Scientist: The target is nuclear transport factor 2 from Pelagomonadales, and the binder is a nanobody.

Target sequence: MSADEVAKAFIPHYYNLFDTNREGLVSLFRETSSLTFEGDGPKTGVAQIMEKLRGLPPARDGATRKLTIECQPSVSQNAILVFCTGQIMARRAASALGFYSEVFQLVASAPGQYYLNNVMFRFNYA

Starting nanobody: QVQLQESGGGLVQAGGSLRLSCAASGNISRFSNMGWYRQAPGKEREFVAAIFLSGNTFYADSVKGRFTISRDNAKNTVYLQMNSLKPEDTAVYYCASTLSGYWGQGTQVTVSS

Folding the sequences together gives this model.
Amino acid sequence: MSADEVAKAFIPHYYNLFDTNREGLVSLFRETSSLTFEGDGPKTGVAQIMEKLRGLPPARDGATRKLTIECQPSVSQNAILVFCTGQIMARRAASALGFYSEVFQLVASAPGQYYLNNVMFRFNYA
Amino acid sequence: QVQLQESGGGLVQAGGSLRLSCAASGNISRFSNMGWYRQAPGKEREFVAAIFLSGNTFYADSVKGRFTISRDNAKNTVYLQMNSLKPEDTAVYYCASTLSGYWGQGTQVTVSS
């Protein structure tokens, strides 16, 4: 499976957990993982990362995500660098409610099994 | 061209409150995100708060529980209510919007101990 196929399966799964079962994200991080939200961080390790994610607002009823997902192989065959842009969309209209960018590094722990080593999030303004 | 004008800064004693305003002018059809950032002397600009058009709000850990971001879409204005101010909150506060390509002049907040 190519890096592109992996990223395009993993990133929607990440957002589905975030939106519908946020505690499930615990399984995607390791003690070596780091997360930075708008320069606030890095949060390191599962406990700090999950504390930050829990403090973010819940999914808005009726909203969906419109994503672009672009990736490159990282410094090893087992790692993928992913750049994602997101728009939060109203369900009944094609109006954007919010815009953001997020960077992920996926690392394979076993064939077909990935964890998030790095996550960086910023709001898009320009 | 979108222009942003911050206001409401000033000098306040620790424990006090201030309310910042940011009025946007120009084409408003793309005002999705609005937010506040701040910069203290000698430091990098840091995130304070953001609000989506949906009303979802986001805060830096250092201000969560003390600051409240809100918006009035009819007036194209975002607000930052700052309560329980600390000397560490001293900075120039800048607002941001989806259509802004530039930081404005900002508004100075000074919290004395």
């Amino acid at each position: 499976m190519s890096a592109d196929e992996v990223a395009k399966a993993f990133i929607p799964h990440y957002y589905n957990l975030f939106d519908t079962n946020r505690e499930g994200l615990v399984s995607l991080f390791r003690e070596t993982s780091s997360l930075t939200f708008e320069g606030d961080g890095p949060k390191t390790g599962v406990a700090q990362i999950m504390e930050k994610l829990r403090g973010l607002p819940p999914a808005r009823d009726g909203a969906t995500r419109k994503l672009t997902i672009e990736c490159q192989p990282s410094v090893s065959q087992n790692a993928i660098l992913v750049f994602c842009t997101g728009q939060i969309m109203a369900r009944r209209a094609a109006s954007a409610l919010g815009f953001y960018s997020e960077v992920f590094q996926l690392v394979a722990s076993a064939p077909g099994q990935y964890y998030l080593n790095n996550v960086m999030f910023r709001f898009n303004y320009a | 061209q979108v222009q942003l004008q911050e206001s409401g800064g000033g000098l306040v004693q620790a424990g006090g409150s201030l309310r910042l305003s940011c009025a946007a002018s120009g084409n408003i059809s793309r005002f999705s995100n609005m937010g506040w950032y701040r910069q203290a002397p000698g430091k990098e600009r840091e995130f304070v708060a953001a609000i989506f058009l949906s009303g979802n709000t986001f805060y830096a850990d250092s201000v969560k529980g003390r600051f409240t971001i809100s918006r009035d879409n009819a007036k194209n204005t975002v607000y930052l209510q700052m309560n329980s101010l600390k000397p560490e909150d001293t900075a120039v506060y800048y607002c941001a919007s989806t259509l802004s390509g530039y930081w404005g002049q900002g508004t100075q907040v000074t919290v004395s101990s």

What is the site like?

Colleague: It is a largely hydrophobic stretch of strands, including target Phe37, Leu97, Phe99 and Phe123, bordered by loops carrying Pro57, Arg60 and Tyr125. All structures and binding effects here are computed, not measured. Numbering runs sequentially along each chain, without an antibody scheme. Each candidate is compared with the template, the best design so far.

Scientist: The first candidate carries the binder mutations S54R/F58L, in CDR2. Ser54 touches target Leu97 and has a backbone hydrogen bond with Arg60, while Phe58 rests against target Phe37, Pro57 and Phe123. What happens?

Colleague: Predicted binding is much weaker, and no reliable pose emerges. Leucine may fill that hydrophobic patch less well than a ring, and arginine may repel target Arg60, but the two effects cannot be separated.

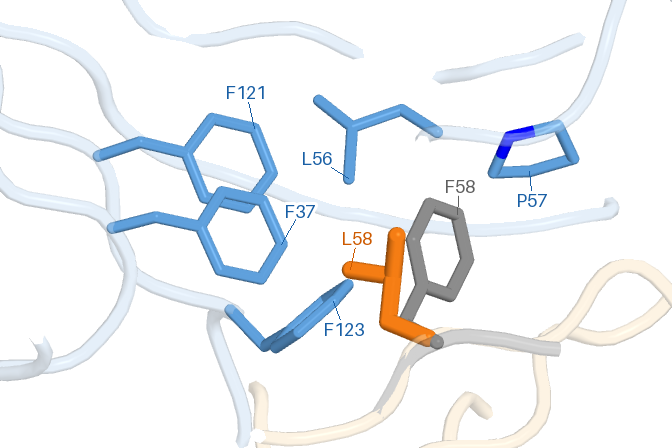
F58L overlaid on the template pose, with the old side chain gray, the new one orange, and target residues including Phe37, Pro57 and Phe123 blue. Only one of the repeated predictions is pictured each time, with dashes for its possible hydrogen bonds; the description keeps to bonds found in a majority of the models.

Scientist: What about S32P/N33I/N56S/S100G? In CDR1, Ser32 hydrogen-bonds to the target backbone at Leu97 and Gly98, and Asn33 does so at Phe99 and Asn124. Asn56 touches target Pro57; Ser100 has no lasting contact.

Colleague: It ranks far worse, with no dependable placement. Neither proline nor isoleucine can form side-chain hydrogen bonds, which plausibly loosens CDR1's hold.

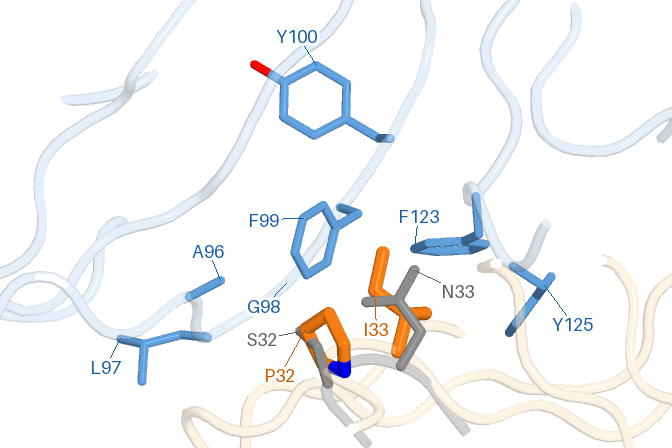
N33I and S32P overlaid on the template pose, near target Leu97, Gly98 and Phe99.

Scientist: And S32G/F52W? Ser32 also touches target Phe99, and Phe52 lies against target Leu97, Gly98 and Phe123.

Colleague: That comes out behind in the prediction. Tryptophan additionally reaches target Ile88 and Tyr100, but glycine keeps no stable contact, and binder Ser54 loses its bond to target Arg60. Those losses may outweigh the added packing.

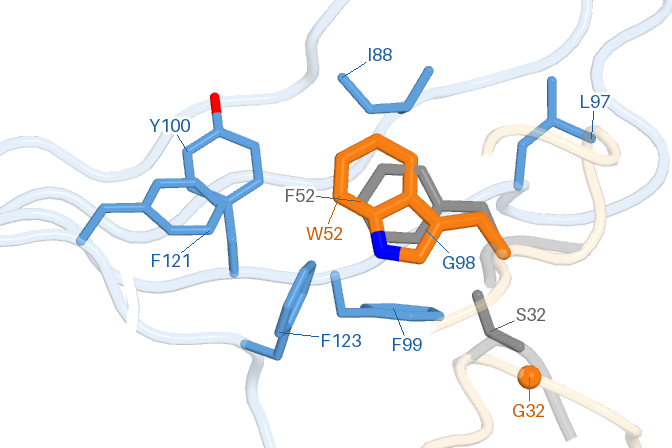
F52W and S32G with target Ile88, Leu97, Phe99 and Tyr100.

Scientist: S32P/N33I/S54N/T98G changes both CDR1 hydrogen-bonding residues, Ser54 beside target Arg60, and CDR3's Thr98, which leans on target Phe99. How does it fare?

Colleague: It gives a large predicted loss and an uncertain pose. It shares S32P/N33I with the second candidate, casting suspicion on that pair without isolating it.

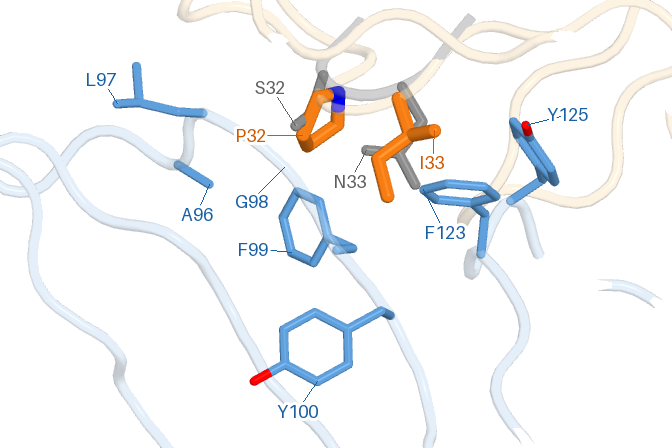
N33I and S32P superimposed on the template pose beside target Gly98, Phe99 and Tyr125.

Scientist: Take N33Q/N56Q/A96M/T98F. Asn33 bonds to target Phe99 and Asn124, while binder Asn56, Ala96 and Thr98 touch target Pro57, Tyr125 and Phe99, respectively.

Colleague: This is predicted to diminish binding sharply. Gln33 keeps only the Phe99 hydrogen bond. Gln56 gains one to target Pro58, Met96 stays on target Tyr125, and Phe98 meets the target from Phe123 to Ala126. However, binder Tyr37 loses its bond to target Tyr125 and its packing against Glu38. The bulkier residues may win new contacts by displacing better ones.

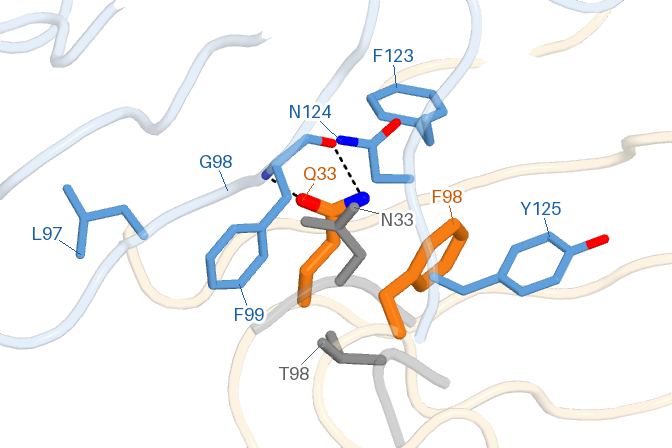
N33Q and T98F with target Phe99, Phe123, Asn124 and Tyr125.

Scientist: What of S32A/F52W/N56S/L99M? Ser32 bonds to the target backbone, Phe52 sits against target Leu97 and Phe123, Asn56 meets target Pro57, and Leu99 grazes target Tyr125.

Colleague: Predicted binding is stronger, and this becomes the template. Trp52 adds target Ile88 and Tyr100. Ala32 gives up the hydrogen bonds but stays against target Phe99, Ser56 still meets target Pro57, and Met99 has no persistent partner. Tryptophan also appeared in the losing S32G/F52W, so its broader ring may help only in suitable company, perhaps with a side chain at binder position 32. No mutation earns sole credit.

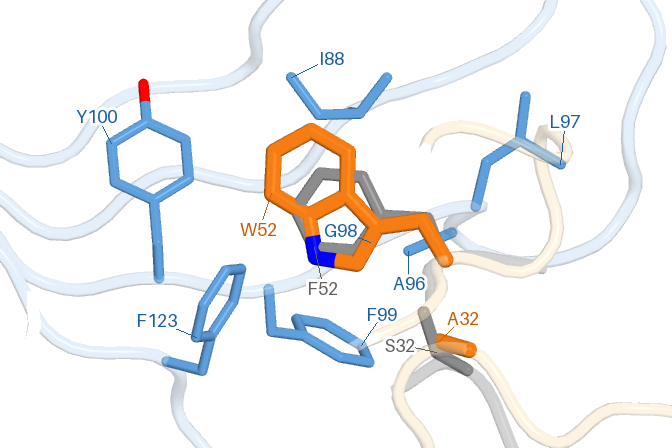
F52W and S32A with target Ile88, Phe99, Tyr100 and Phe123.

Scientist: On that template, A32P/W52F replaces the alanine touching target Phe99 and the tryptophan reaching target Tyr100. What follows?

Colleague: It ranks worse. Pro32 spreads along the target from Ala96 to Phe99, while Phe52 keeps the tryptophan's partners except Tyr100. The smaller ring or proline's rigidity could be responsible.

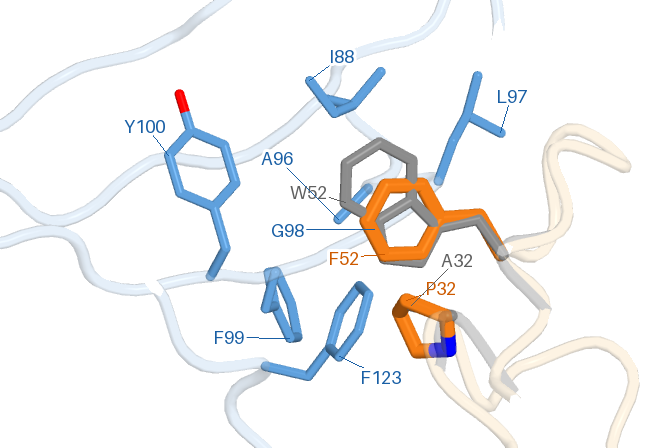
W52F and A32P with target Ala96, Phe99 and Tyr100.

Scientist: Consider N33V/M34I/G35I/S54T. Asn33 bonds to the target backbone, Met34 and Gly35 only brush target Tyr125, and Ser54 contacts target Arg60 and Leu97.

Colleague: The predicted loss is large, and the binder has no clear position. Valine cannot reproduce asparagine's hydrogen bonds, and isoleucine may crowd the space that glycine leaves open.

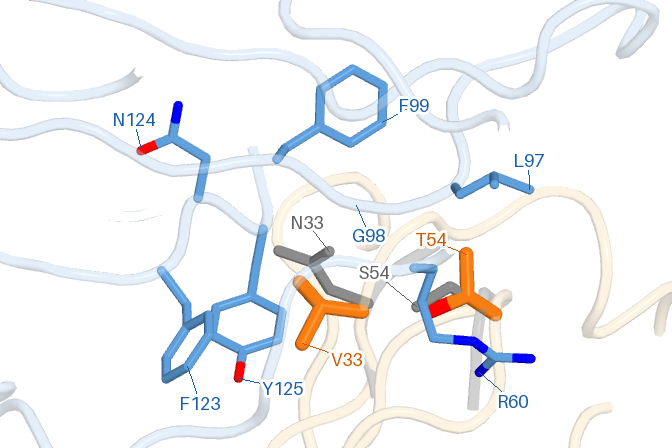
N33V and S54T overlaid on the template pose, with target Arg60, Phe99 and Asn124.

Scientist: How about A32L/S97K? Ala32 rests on target Phe99, and binder Ser97 hardly reaches target Tyr125.

Colleague: It falls far behind in the prediction. Leu32 touches target Ala96, Gly98 and Phe99, and Lys97 skims target Ala126. Some contacts appear elsewhere, but binder Thr98 loses target Phe99 and Tyr125. The longer side chains may push CDR3 out of place.

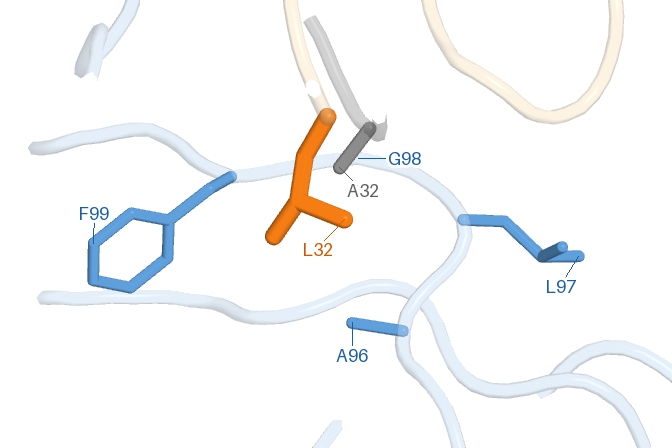
A32L with target Ala96, Leu97, Gly98 and Phe99.

Scientist: F58M/Y59N changes the ring against target Phe37, Pro57 and Phe123, plus a tyrosine that scarcely meets target Lys52. The result?

Colleague: Much weaker predicted binding, without a trustworthy pose. Methionine is hydrophobic but flexible, so this patch may need a flat ring. Losing binder Tyr59 could also unsettle CDR2.

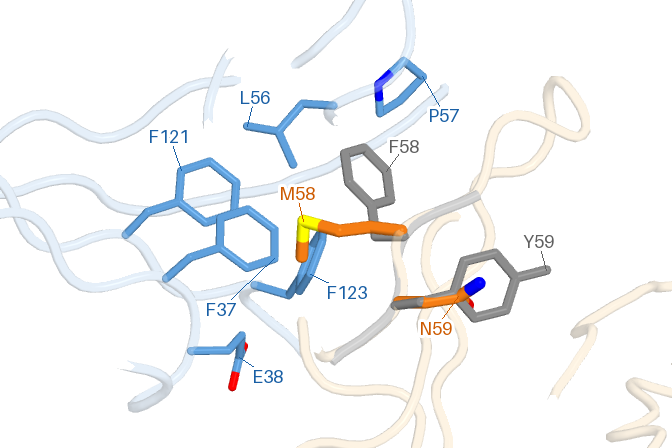
F58M and Y59N overlaid on the template pose, near target Phe37, Pro57 and Phe123.

Scientist: And F58R/Y59A, replacing the same two residues with the same contacts?

Colleague: It also ranks far worse, and its placement is unresolved. Arginine would bring a charge into a hydrophobic patch, a likely cost, though again the tyrosine changes too.

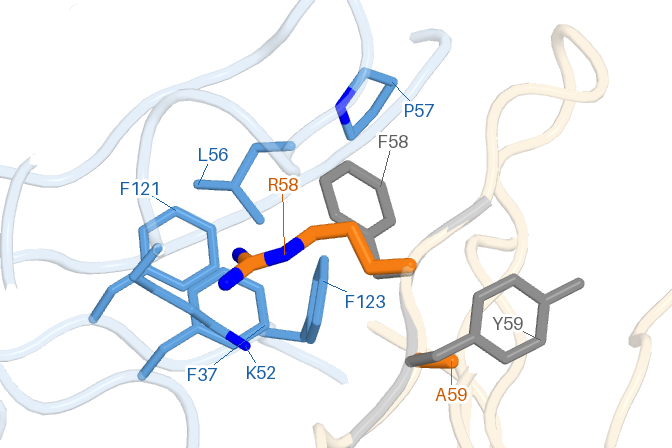
F58R and Y59A superimposed on the template pose, with target Phe37, Lys52 and Phe123.

Scientist: N33L/W52F alters the asparagine bonded to target Phe99 and Asn124 and the tryptophan against target Ile88 and Tyr100. Where does it land?

Colleague: Far behind in the prediction, with no convincing pose. W52F retained a pose alongside A32P, so I suspect N33L. Leucine is about asparagine's size but offers nothing to polar backbone groups.

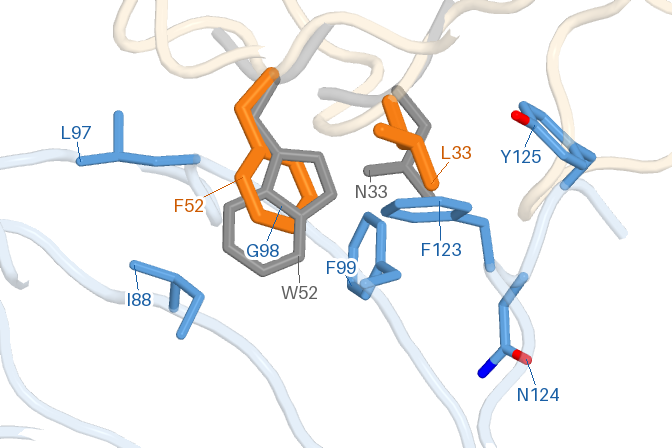
W52F and N33L overlaid on the template pose, with target Ile88, Phe99 and Asn124.

Scientist: What does N33S/S54G do? It changes that same asparagine and the serine beside target Arg60 and Leu97.

Colleague: It is predicted to diminish binding greatly, leaving the contacts uncertain. Serine is polar but may be too short to bridge target Phe99 and Asn124, and glycine could make CDR2 too flexible.

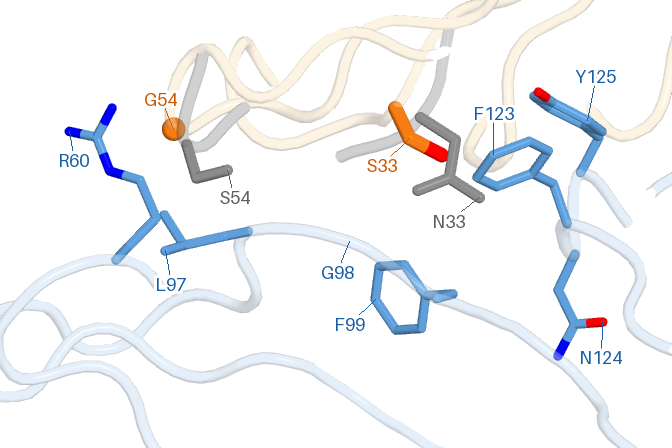
N33S and S54G with target Arg60, Leu97, Phe99 and Asn124.

Scientist: Now N33L/W52Y/S54W/T98H. The old residues' target partners include Asn124 for Asn33, Tyr100 for Trp52, Arg60 for Ser54, and Phe99 and Tyr125 for Thr98.

Colleague: That brings a large predicted loss and no settled arrangement. Removing asparagine's amide fits the earlier pattern, although any of the other three mutations could contribute.

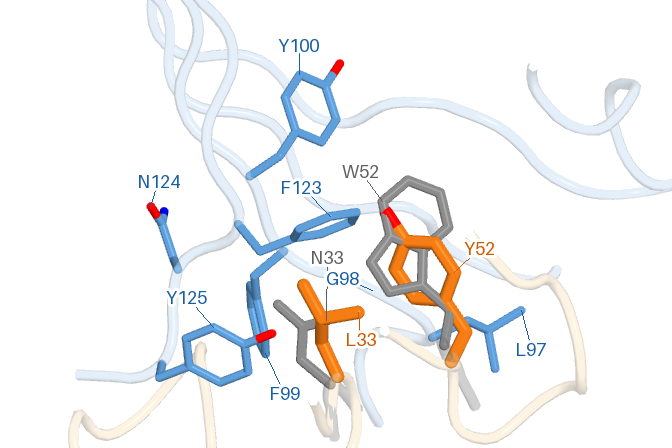
W52Y and N33L overlaid on the template pose, near target Phe99, Tyr100 and Asn124.

Scientist: And L53P/S56Q? Leu53 lies against target Leu97, their backbones sharing a hydrogen bond, and Ser56 touches target Pro57.

Colleague: Predicted binding is far weaker, and the complex is poorly defined. Proline lacks a backbone NH and restricts the loop's shape, so it may break that pairing. Glutamine's share is unknown.

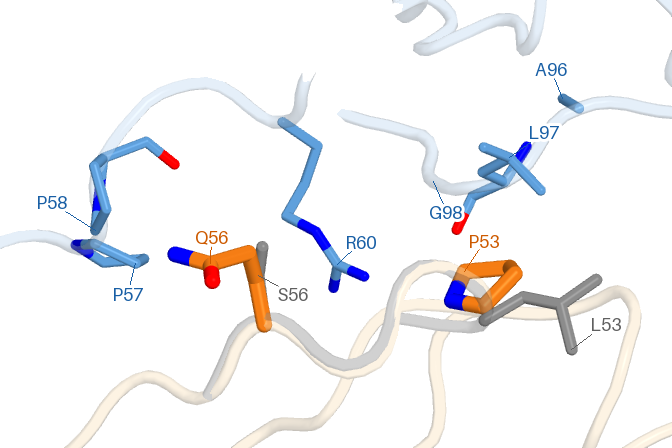
S56Q and L53P superimposed on the template pose, with target Pro57, Arg60 and Leu97.

Scientist: A32P/W52F/F58D/T98M changes Ala32 and Thr98, both on target Phe99, and Trp52 and Phe58, both on target Phe123. How does it rank?

Colleague: Far worse, with no reliable docking. A32P/W52F alone cost less, which implicates the added mutations. Burying aspartate's charge against the target's aromatic rings seems the likelier problem.

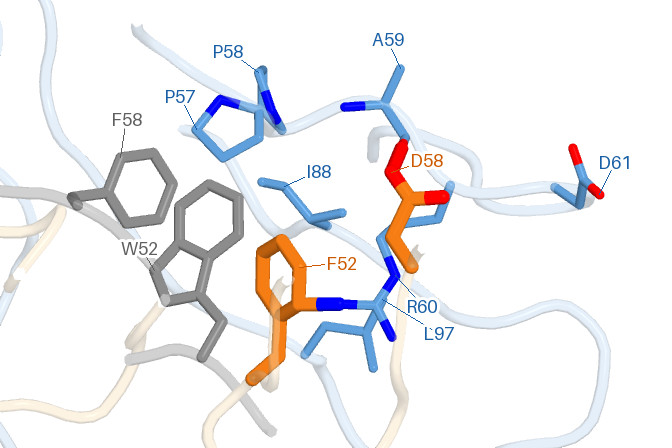
W52F and F58D with target Pro57, Arg60, Ile88 and Leu97.

Scientist: What about S54T/A96L? Ser54 contacts target Arg60 and Leu97, and binder Ala96 sits against target Tyr125.

Colleague: The pair is predicted to boost binding and is carried forward. Thr54 keeps serine's contacts and adds packing against target Arg60, Leu96 stays on target Tyr125, and binder Ala32 gains target Leu97. Extra nonpolar bulk may make the fit snugger, but neither mutation is isolated. S54T and a larger residue at position 96 each appeared in an earlier loss, possibly because those candidates also replaced binder Asn33.

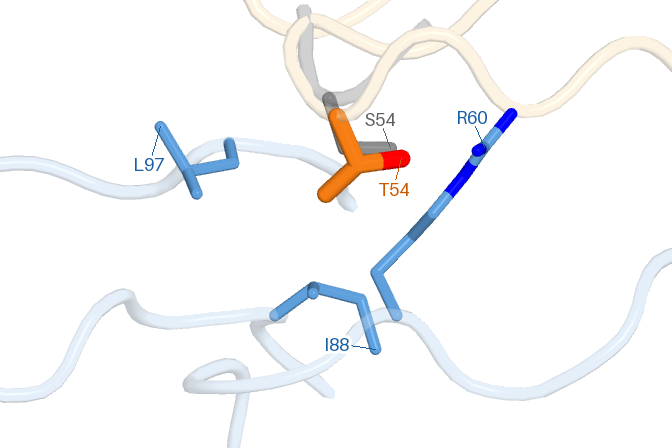
S54T with target Arg60, Ile88 and Leu97.

Scientist: Which design is best overall?

Colleague: That one, which carries S32A/F52W/S54T/N56S/A96L/L99M. It ranks far better than the start, and its interface is predicted with confidence.

Final nanobody: QVQLQESGGGLVQAGGSLRLSCAASGNISRFANMGWYRQAPGKEREFVAAIWLTGSTFYADSVKGRFTISRDNAKNTVYLQMNSLKPEDTAVYYCLSTMSGYWGQGTQVTVSS

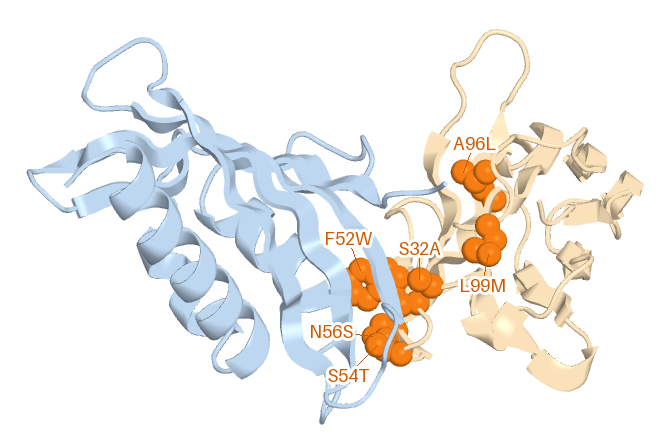
The final complex, with the target pale blue, the binder pale orange, and side chains that differ from the start as orange spheres.

Scientist: So what does this target want from a binder?

Colleague: The predictions favor aromatic packing combined with hydrogen bonds to the target's backbone. Binder Phe58 covers target Phe37, Pro57 and Phe123, while binder Asn33 bridges target Phe99 and Asn124. Every candidate replacing either ranks far worse, though always with other mutations present. Binder Trp52 extends the packing to target Tyr100, and binder Leu53 pairs with the backbone of target Leu97.

Around that core, the favored combination has a small alanine at binder position 32, compact hydroxyl side chains at 54, 56 and 98, and a hydrophobic leucine at 96. Contacts do not explain any benefit from binder Met99. The framework takes part too, although no candidate varies these residues: its Tyr37 bonds to target Glu38 and Tyr125, its Phe47 meets target Phe37 and Phe123, and its Asp61 forms salt bridges with target Lys43 and Lys52.

The predictions argue against losing the ring or adding a charge at binder position 58, changing the length or polarity of residue 33, and putting proline at 53. They also disfavor added bulk that gains contacts at the expense of those already made with target Phe99 and Tyr125.